# Side-chain changes in an antibody Fv against a Nonomuraea PadR family transcriptional regulator

Target sequence: MARGNQALSRFTDVALLVLISLAEGQKHGYRMIGDIEEFSGTSLEPGTLYGALMRLEEDGLIEAVQSVERHSPYRITETGRDALREQLGMLRRIEQAGVSRVV

Starting Fv, with each chain numbered sequentially: VH: QVQLVESGGGVVQPGRSLRLSCAASGFTLSSYTMHWVRQTTGKGLEWVAIILKLGNNKYYADSVKGRLTISRDNSKNTLYLQMNSLRVEDTALYYCARNIRGPGRFINALDIWGQGTMVTVSS VL: DIQMTQSPSTLSASVGDRVTITCRASQSIDDDLAWYQQKPGKAPNLLIYKASTLQSGVPSRFSGSGSGTEFTLTISSLQPDDFATYYCQQGVSPPTFGQGTRVEIK

Here is the predicted structure of the unmutated complex.
């Protein structure tokens, strides 16, 4: 049975992927890249990741965790979790509509 | 039957280079994120480098940045550590290690280790 | 770096004893902690990951618990094969390891 469209996966919102990764637990950027590769097959460049992190932090969806390290891990905020749940709900409705029409 | 075997260690003077090899058998190397970790009696276990599964991203400990390079050759199922500008503090037993694979998630834990290859840097 | 501190450094025990080893992180690492066993002349062997998940093939007498900054490895009934050095490792950032706990025969 053929897998889904790989070209479509290339356009997956990086911010969504970051929120999914951080919903499991706080982590450094390189760990997010590794995690995103595992669940999505998308290989992110560090610059693309940090651009998304800056925007998500500015919007209050994630925050840097204070630590003894120069570069802190990030964690998802409650606002970020709410945003993620809403987006996943929308994606679930989109998937259900698509599956019912493609079969 | 899954195995990692390191080679290429030896005794060298400071400032010299070595290339370590790690031959994988019983699994496909490119299906896993891979690490180098070193061990000394003074500092214990110290992570050195990682190459992510897809091969595009590599990361290094601050103590080795710019001097050590991780790479792999998928056709030979072999991981490498190129070690340049070696220092006395790089003296250690070097392990390659495989990152455990969880379905759809990255777990930072090392499930398969080689037996190590010794690098001694001394004048 | 996130420092990982183990206690005790050395522990003497008899076969059949319950053994507990503690690992403390310098900041919260949630549950992103692994435990390893190492015997002399051998590479480390993964016992537990994500604080409490037992690696395949590891005997059920091993268990892990904890979250945040404090974690324990417990061996419910020590066996001859368990005399070794044990290490914890955080996985939130670039990995760092505890200094080890050596479990010796009493």
């Amino acid at each position: 049975m053929a897998r889904g469209n790989q070209a479509l996966s290339r356009f997956t919102d990086v911010a969504l992927l970051v929120l999914i990764s951080l919903a499991e637990g706080q982590k450094h950027g390189y760990r997010m890249i590794g995690d995103i590769e595992e669940f999505s097959g998308t290989s992110l460049e560090p610059g693309t990741l940090y651009g998304a992190l800056m925007r998500l932090e500015e919007d209050g969806l994630i925050e840097a965790v204070q630590s003894v390290e120069r570069h802190s891990p990030y964690r998802i905020t409650e606002t970020g979790r709410d945003a993620l749940r809403e987006q996943l709900g929308m994606l679930r409705r989109i998937e259900q509509a698509g599956v019912s029409r493609v079969v | 039957q899954v195995q990692l075997v390191e080679s290429g260690g030896g005794v060298v003077q400071p400032g010299r280079s070595l290339r370590l090899s790690c031959a994988a058998s019983g699994f496909t190397l490119s299906s896993y994120t891979m690490h180098w970790v070193r061990q000394t009696t003074g500092k214990g276990l110290e992570w050195v480098a990682i190459i992510l599964k897809l091969g595009n991203n590599k990361y290094y400990a601050d103590s080795v940045k710019g001097r050590l390079t991780i790479s792999r050759d998928n056709s030979k199922n072999t991981l490498y550590l190129q070690m340049n500008s070696l220092r006395v503090e790089d003296t250690a037993l070097y392990y390659c290690a495989r990152n455990i694979r969880g379905p759809g998630r990255f777990i930072n834990a090392l499930d398969i280790w080689g037996q190590g290859t010794m690098v001694t840097v001394s004048s | 770096d996130i420092q990982m501190t183990q206690s005790p450094s050395t522990l003497s025990a008899s076969v059949g004893d319950r053994v507990t080893i503690t690992c403390r992180a310098s900041q919260s690492i949630d549950d992103d902690l692994a435990w390893y066993q190492q015997k002399p002349g051998k590479a480390p062997n993964l016992l537990i990951y994500k604080a409490s998940t037992l690696q395949s093939g590891v005997p059920s007498r091993f268990s892990g618990s904890g979250s945040g900054t404090e974690f324990t490895l417990t061996i419910s009934s020590l066996q001859p094969d368990d005399f070794a050095t044990y290490y914890c490792q955080q996985g939130v950032s670039p990995p760092t390891f505890g200094q080890g706990t050596r479990v010796e025969i009493k």

Every structure and effect on binding described here was predicted by computation rather than measured.

## Heavy-chain L52->E

Taken alone, heavy-chain L52->E was predicted to bind far less tightly than the starting design, which remained the baseline. In CDR-H2, L52 had rested against I33, G34 and E37 on a target helix. The mutant could not be placed reliably, but glutamate probably brought an unwelcome charge onto a partly nonpolar patch beside an acidic residue.

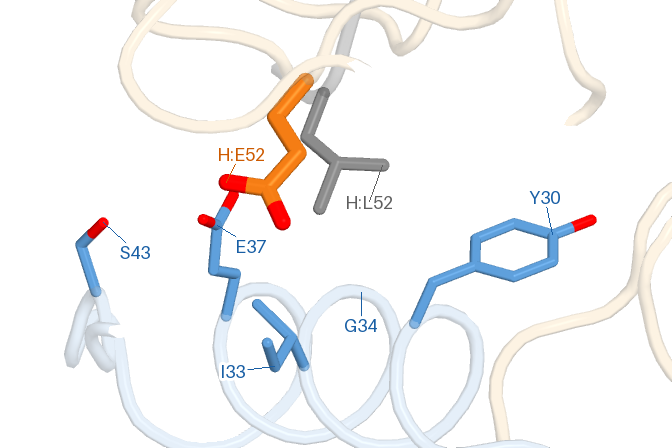
Heavy-chain L52->E overlaid on the baseline pose, with the old side chain gray, the new one orange and target residues including I33, G34 and E37 blue. These views use one predicted model apiece and draw its polar contacts as dashes; a bond that most other predictions lack is treated as absent in the text.

## Heavy-chain I50->K and F106->G, light-chain D32->E

Next to the baseline, this mutant bound far worse in the prediction and was dropped. Heavy-chain I50 had touched target Y30, heavy-chain F106 had covered target R31, G34 and D35, and light-chain D32 had formed a salt bridge with R31. No dependable pose emerged, and the loss could not be assigned to one change.

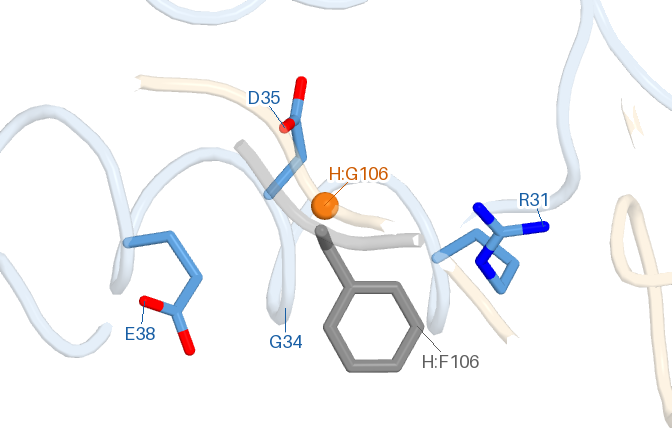
Heavy-chain F106->G overlaid on the baseline pose near target R31, G34 and D35.

## Light-chain G91->S, V92->K and P94->G

These changes produced much weaker predicted binding and were discarded. The original CDR-L3 residues had met target Q26, H28, Y30, R31 and P73 through packing and backbone hydrogen bonds. The mutant's placement was uncertain. Lysine near target R31, or a looser loop without proline, might have contributed.

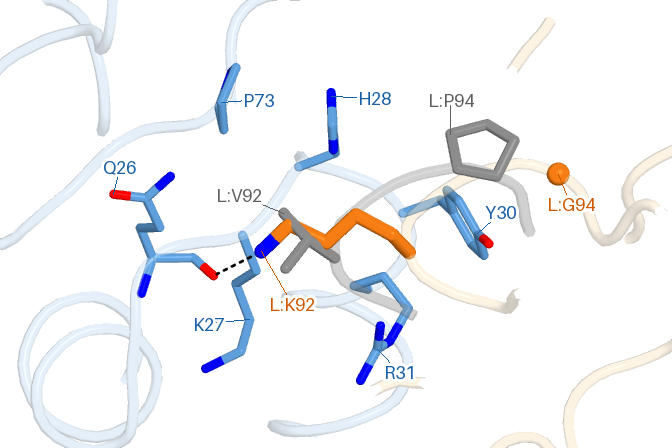
Light-chain V92->K and P94->G near target Q26, H28, Y30, R31 and P73.

## Heavy-chain F106->E

Edited by heavy-chain F106->E, the Fv was predicted to bind about as strongly, so the baseline stayed. Glutamate in CDR-H3 lost the contacts with target R31, but still lay against G34 and D35 and kept the backbone hydrogen bond to D35. A new salt bridge from heavy-chain R101 to target E38 may have compensated. The aromatic ring appeared dispensable.

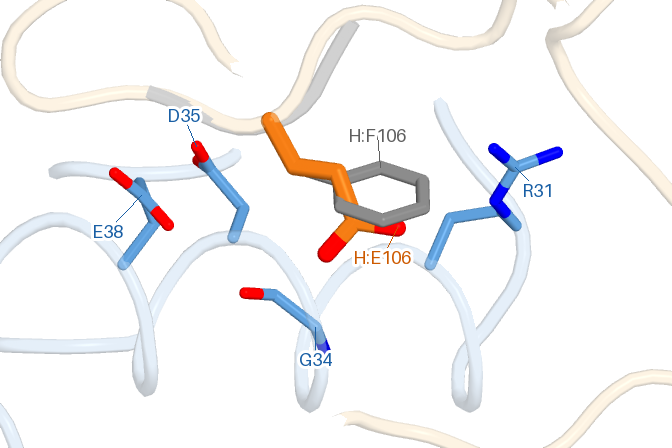
Heavy-chain F106->E beside target R31, G34, D35 and E38.

## Light-chain V92->F

With light-chain V92->F, the Fv was expected to bind more tightly, and this mutant became the baseline. Valine had touched target Q26 and P73 and made a backbone hydrogen bond with H28. Phenylalanine lost that bond but lay against all three loop residues. Its broad ring probably covered this surface better, outweighing a few contacts lost elsewhere.

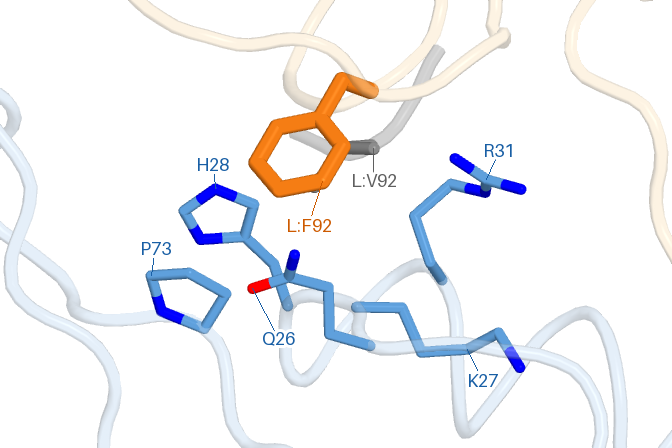
Light-chain V92->F among target Q26, H28 and P73.

## Heavy-chain K53->S and R105->Y, light-chain G91->E

Together, these changes were predicted to bind far less tightly than the baseline and were not kept. Heavy-chain K53 and R105 had formed salt bridges with target E38 and E24, respectively, while the light-chain G91 backbone had bonded to target R31. No reliable pose was found. Removing positive charges and adding a negative one plausibly suited this acidic surface poorly.

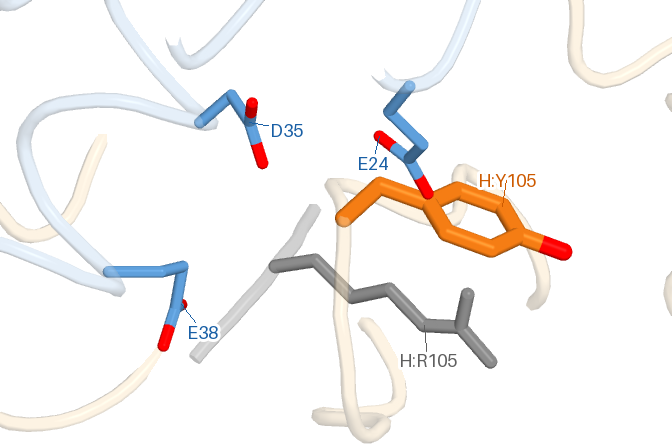
Heavy-chain R105->Y overlaid on the baseline pose near target E24, D35 and E38.

## Heavy-chain L54->G, light-chain Q27->L and S93->M

Compared with the baseline, this mutant bound far worse in the model and was set aside. Heavy-chain L54 had rested on target E37 and S43. Light-chain Q27 had hydrogen-bonded to target S67 and V68, and light-chain S93 to target Y30 and E69. The changes removed packing surface and polar side chains together, and without a trustworthy pose their effects could not be separated.

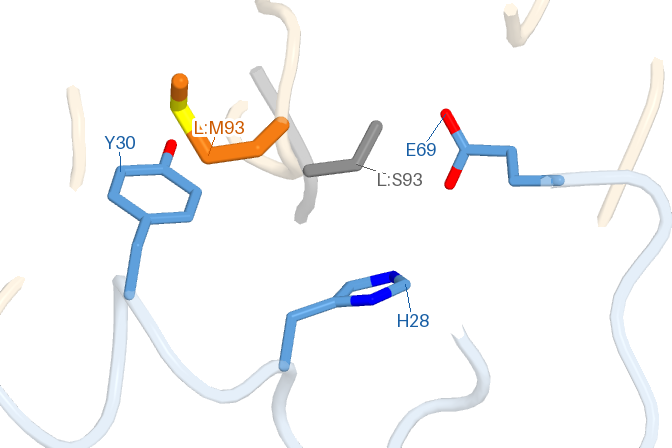
Light-chain S93->M overlaid on the baseline pose near target H28, Y30 and E69.

## Light-chain P94->L

Light-chain P94->L produced tighter predicted binding and was carried forward. Proline and leucine both leaned on target Y30, so the contacts did not explain the gain. Leucine may have fitted the ring more closely or relaxed the CDR-L3 backbone.

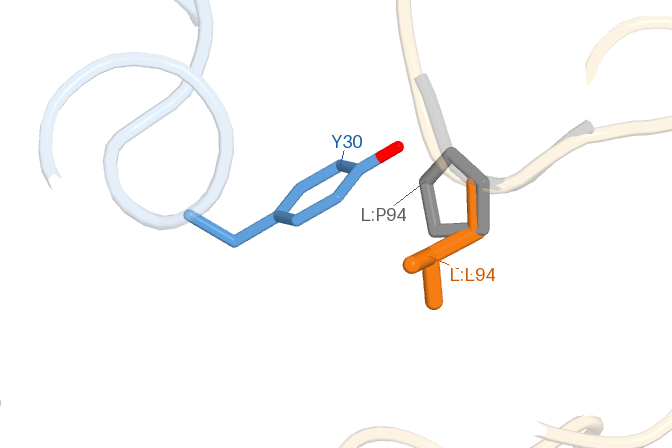
Light-chain P94->L beside target Y30.

## Heavy-chain N108->L

Given heavy-chain N108->L, the Fv was predicted to bind less strongly, and the baseline stood. Asparagine in CDR-H3 had hydrogen-bonded to target Y30, whereas leucine lay against target R31. In this setting, the nonpolar contact apparently did not repay the lost bond.

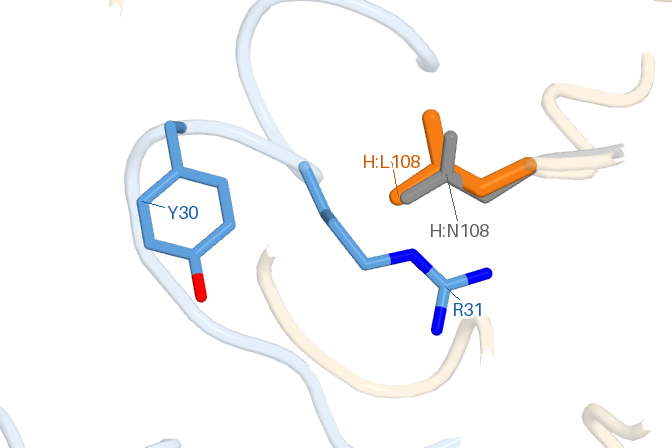
Heavy-chain N108->L near target Y30 and R31.

## Heavy-chain L52->F and N108->L, light-chain G91->S

With these changes, the Fv was expected to bind more tightly, and all three entered the baseline. Heavy-chain L52 had by then touched only target I33, while F52 reached Y30, I33 and G34. Heavy-chain L108 gave up asparagine's hydrogen bond but this time rested on Y30. Light-chain S91 kept the backbone bond to target R31 and added one to Y30.

Since N108->L alone had been unfavorable, the gain presumably came from the other changes or from their joint fit around Y30.

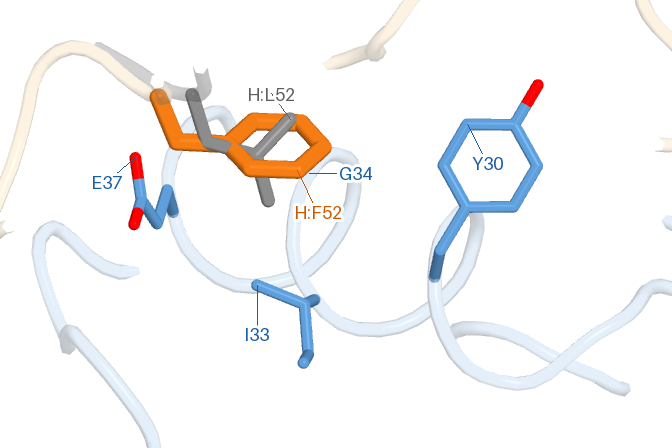
Heavy-chain L52->F against target Y30, I33 and G34.

## Heavy-chain T33->S and N56->K, light-chain D31->S

As a group, these changes were predicted to bind more tightly than the baseline and were retained. None of the old residues had held a lasting target contact, and of the new ones only heavy-chain K56 grazed target S43. Nearby, heavy-chain L54 gained packing against target T42 and S43, and heavy-chain N57 gained a hydrogen bond to S43. The benefit may have been indirect, through a better-seated CDR-H2 or a more positive net charge.

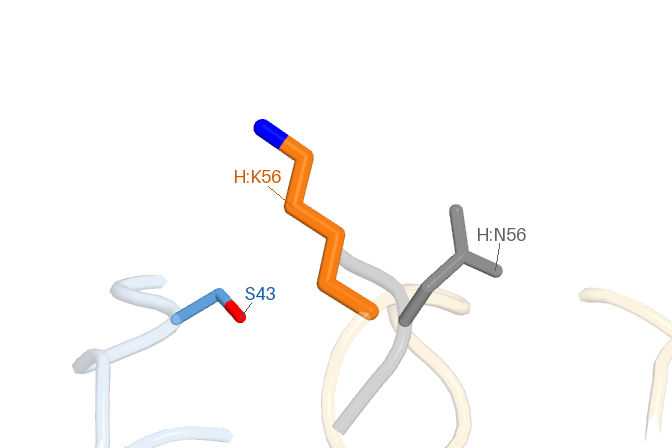
Heavy-chain N56->K near target S43.

## Heavy-chain L54->Y, light-chain D32->W and P95->L

Next to the baseline, this mutant bound far worse in the prediction and went no further. Heavy-chain Y54 still touched target E37 and G41, but lost leucine's contacts with T42 and S43 and its backbone bond to E37. Light-chain W32 traded the salt bridge with target R31 for packing against E24 and R31, and light-chain L95 lost proline's faint contact with target Y30. The bulky rings probably replaced the polar interactions poorly, though neither was tested alone.

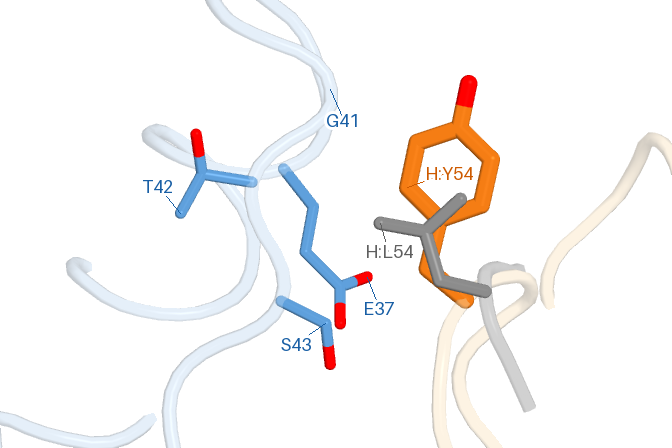
Heavy-chain L54->Y near target E37, G41, T42 and S43.

## Heavy-chain F106->W

Heavy-chain F106->W produced weaker predicted binding, leaving the baseline unchanged. Tryptophan still covered target R31, G34 and D35 and also reached E38, but the backbone hydrogen bonds to R31 and D35 disappeared. The larger ring may have pushed the loop off the helix. Because glutamate had kept the D35 bond and been tolerated, backbone placement seemed to matter more than ring area.

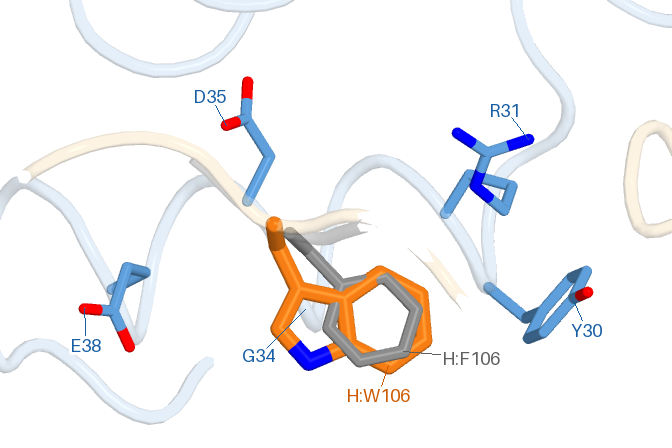
Heavy-chain F106->W over target R31, G34, D35 and E38.

## Light-chain L94->F

Edited by light-chain L94->F, the Fv was predicted to bind about as strongly, and leucine stayed. Both side chains rested on target Y30, although the mutant lost the backbone bond from light-chain S91 to Y30. The ring seemed to offer no net advantage over leucine.

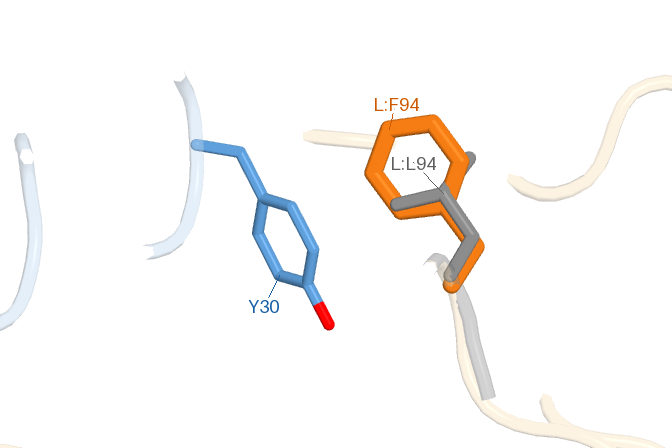
Light-chain L94->F beside target Y30.

## Heavy-chain K56->N and R105->T, light-chain L94->P

With these changes, the Fv was expected to bind less tightly, so they were dropped. Heavy-chain N56 turned lysine's glancing contact with target S43 into a hydrogen bond. Heavy-chain T105 bonded to target D35 but gave up the salt bridge with E24, and light-chain P94 still met target Y30. The lost positive charges and the reversal of the favorable P94->L change could each have contributed.

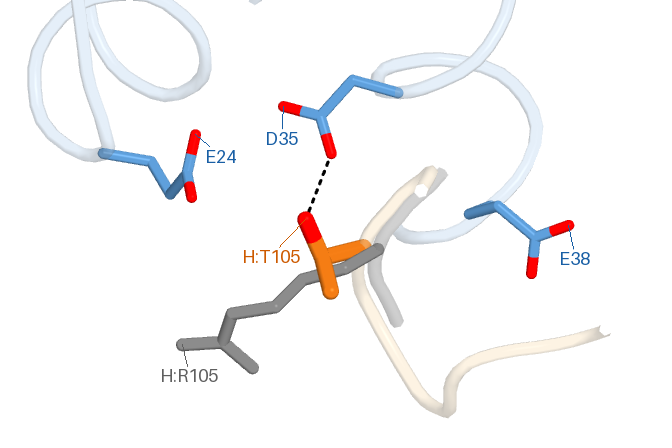
Heavy-chain R105->T near target E24, D35 and E38.

## Heavy-chain Y59->M, G104->Y and L108->M

Taken together, these changes were predicted to bind less tightly than the baseline and were not adopted. On the heavy chain, M59 kept tyrosine's contact with target Y30 but lost I33, and M108 left Y30 and only brushed target R31. Y104 settled against target F39, which glycine had merely skimmed. Heavy-chain F52 also lost Y30, so thinner packing around that ring may have outweighed the new contact.

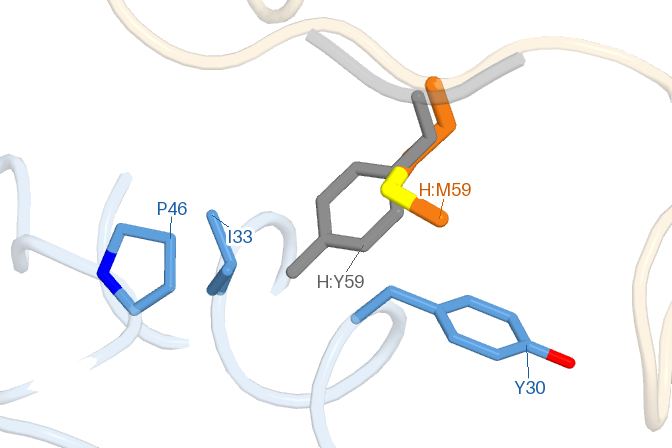
Heavy-chain Y59->M near target Y30, I33 and P46.

## Light-chain S93->Y

Against the baseline, light-chain S93->Y bound about equally well in the model and was not kept. Tyrosine preserved serine's backbone hydrogen bond to target Y30 and added packing against H28 and E69. The bond needed no particular side chain, and the extra contacts brought no evident benefit.

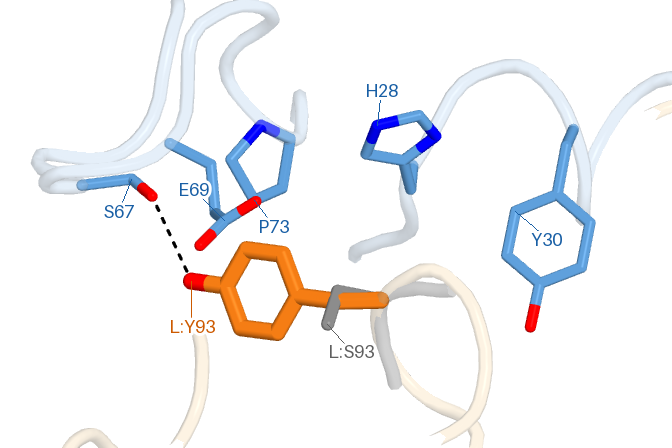
Light-chain S93->Y near target H28, Y30 and E69.

## The final design and the target's preferences

The best design carried heavy-chain T33->S, L52->F, N56->K and N108->L with light-chain D31->S, G91->S, V92->F and P94->L. Its interface was modelled with confidence, and it was predicted to bind far more tightly than the start.

Final sequence: VH: QVQLVESGGGVVQPGRSLRLSCAASGFTLSSYSMHWVRQTTGKGLEWVAIIFKLGKNKYYADSVKGRLTISRDNSKNTLYLQMNSLRVEDTALYYCARNIRGPGRFILALDIWGQGTMVTVSS VL: DIQMTQSPSTLSASVGDRVTITCRASQSIDSDLAWYQQKPGKAPNLLIYKASTLQSGVPSRFSGSGSGTEFTLTISSLQPDDFATYYCQQSFSLPTFGQGTRVEIK

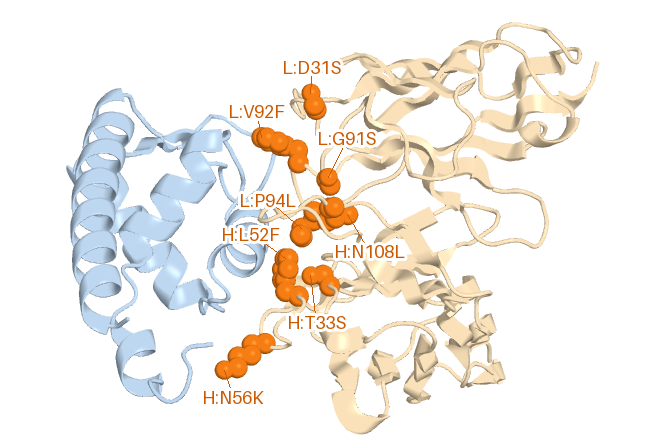
The final complex, with the target pale blue, the Fv pale orange and the side chains that differ from the start as orange spheres.

The predictions favored nonpolar and aromatic side chains around target Y30 and I33, supplied by heavy-chain F52, Y59 and L108 and light-chain L94, with phenylalanine at light-chain 92 covering target Q26, H28 and P73. The clearest individual gains came at light-chain 92 and 94, while heavy-chain L108 was favored only alongside other changes.

Around this core, the favored designs kept complementary charges: heavy-chain K53 for target E38, heavy-chain R105 for target E24 and light-chain D32 for target R31. They also kept heavy-chain L54 and the polar N57 against target E37 and the following loop. These positions were changed only in groups or not at all, so their individual worth remained uncertain. Backbone hydrogen bonds from heavy-chain 106 and light-chain 91 and 93 completed the hold on target Y30, R31 and D35.

The predictions argued against glutamate at heavy-chain 52, tryptophan at heavy-chain 106 and combinations that removed salt bridges. They favored added bulk only in particular places, and extra contacts alone were no assurance of tighter modelled binding.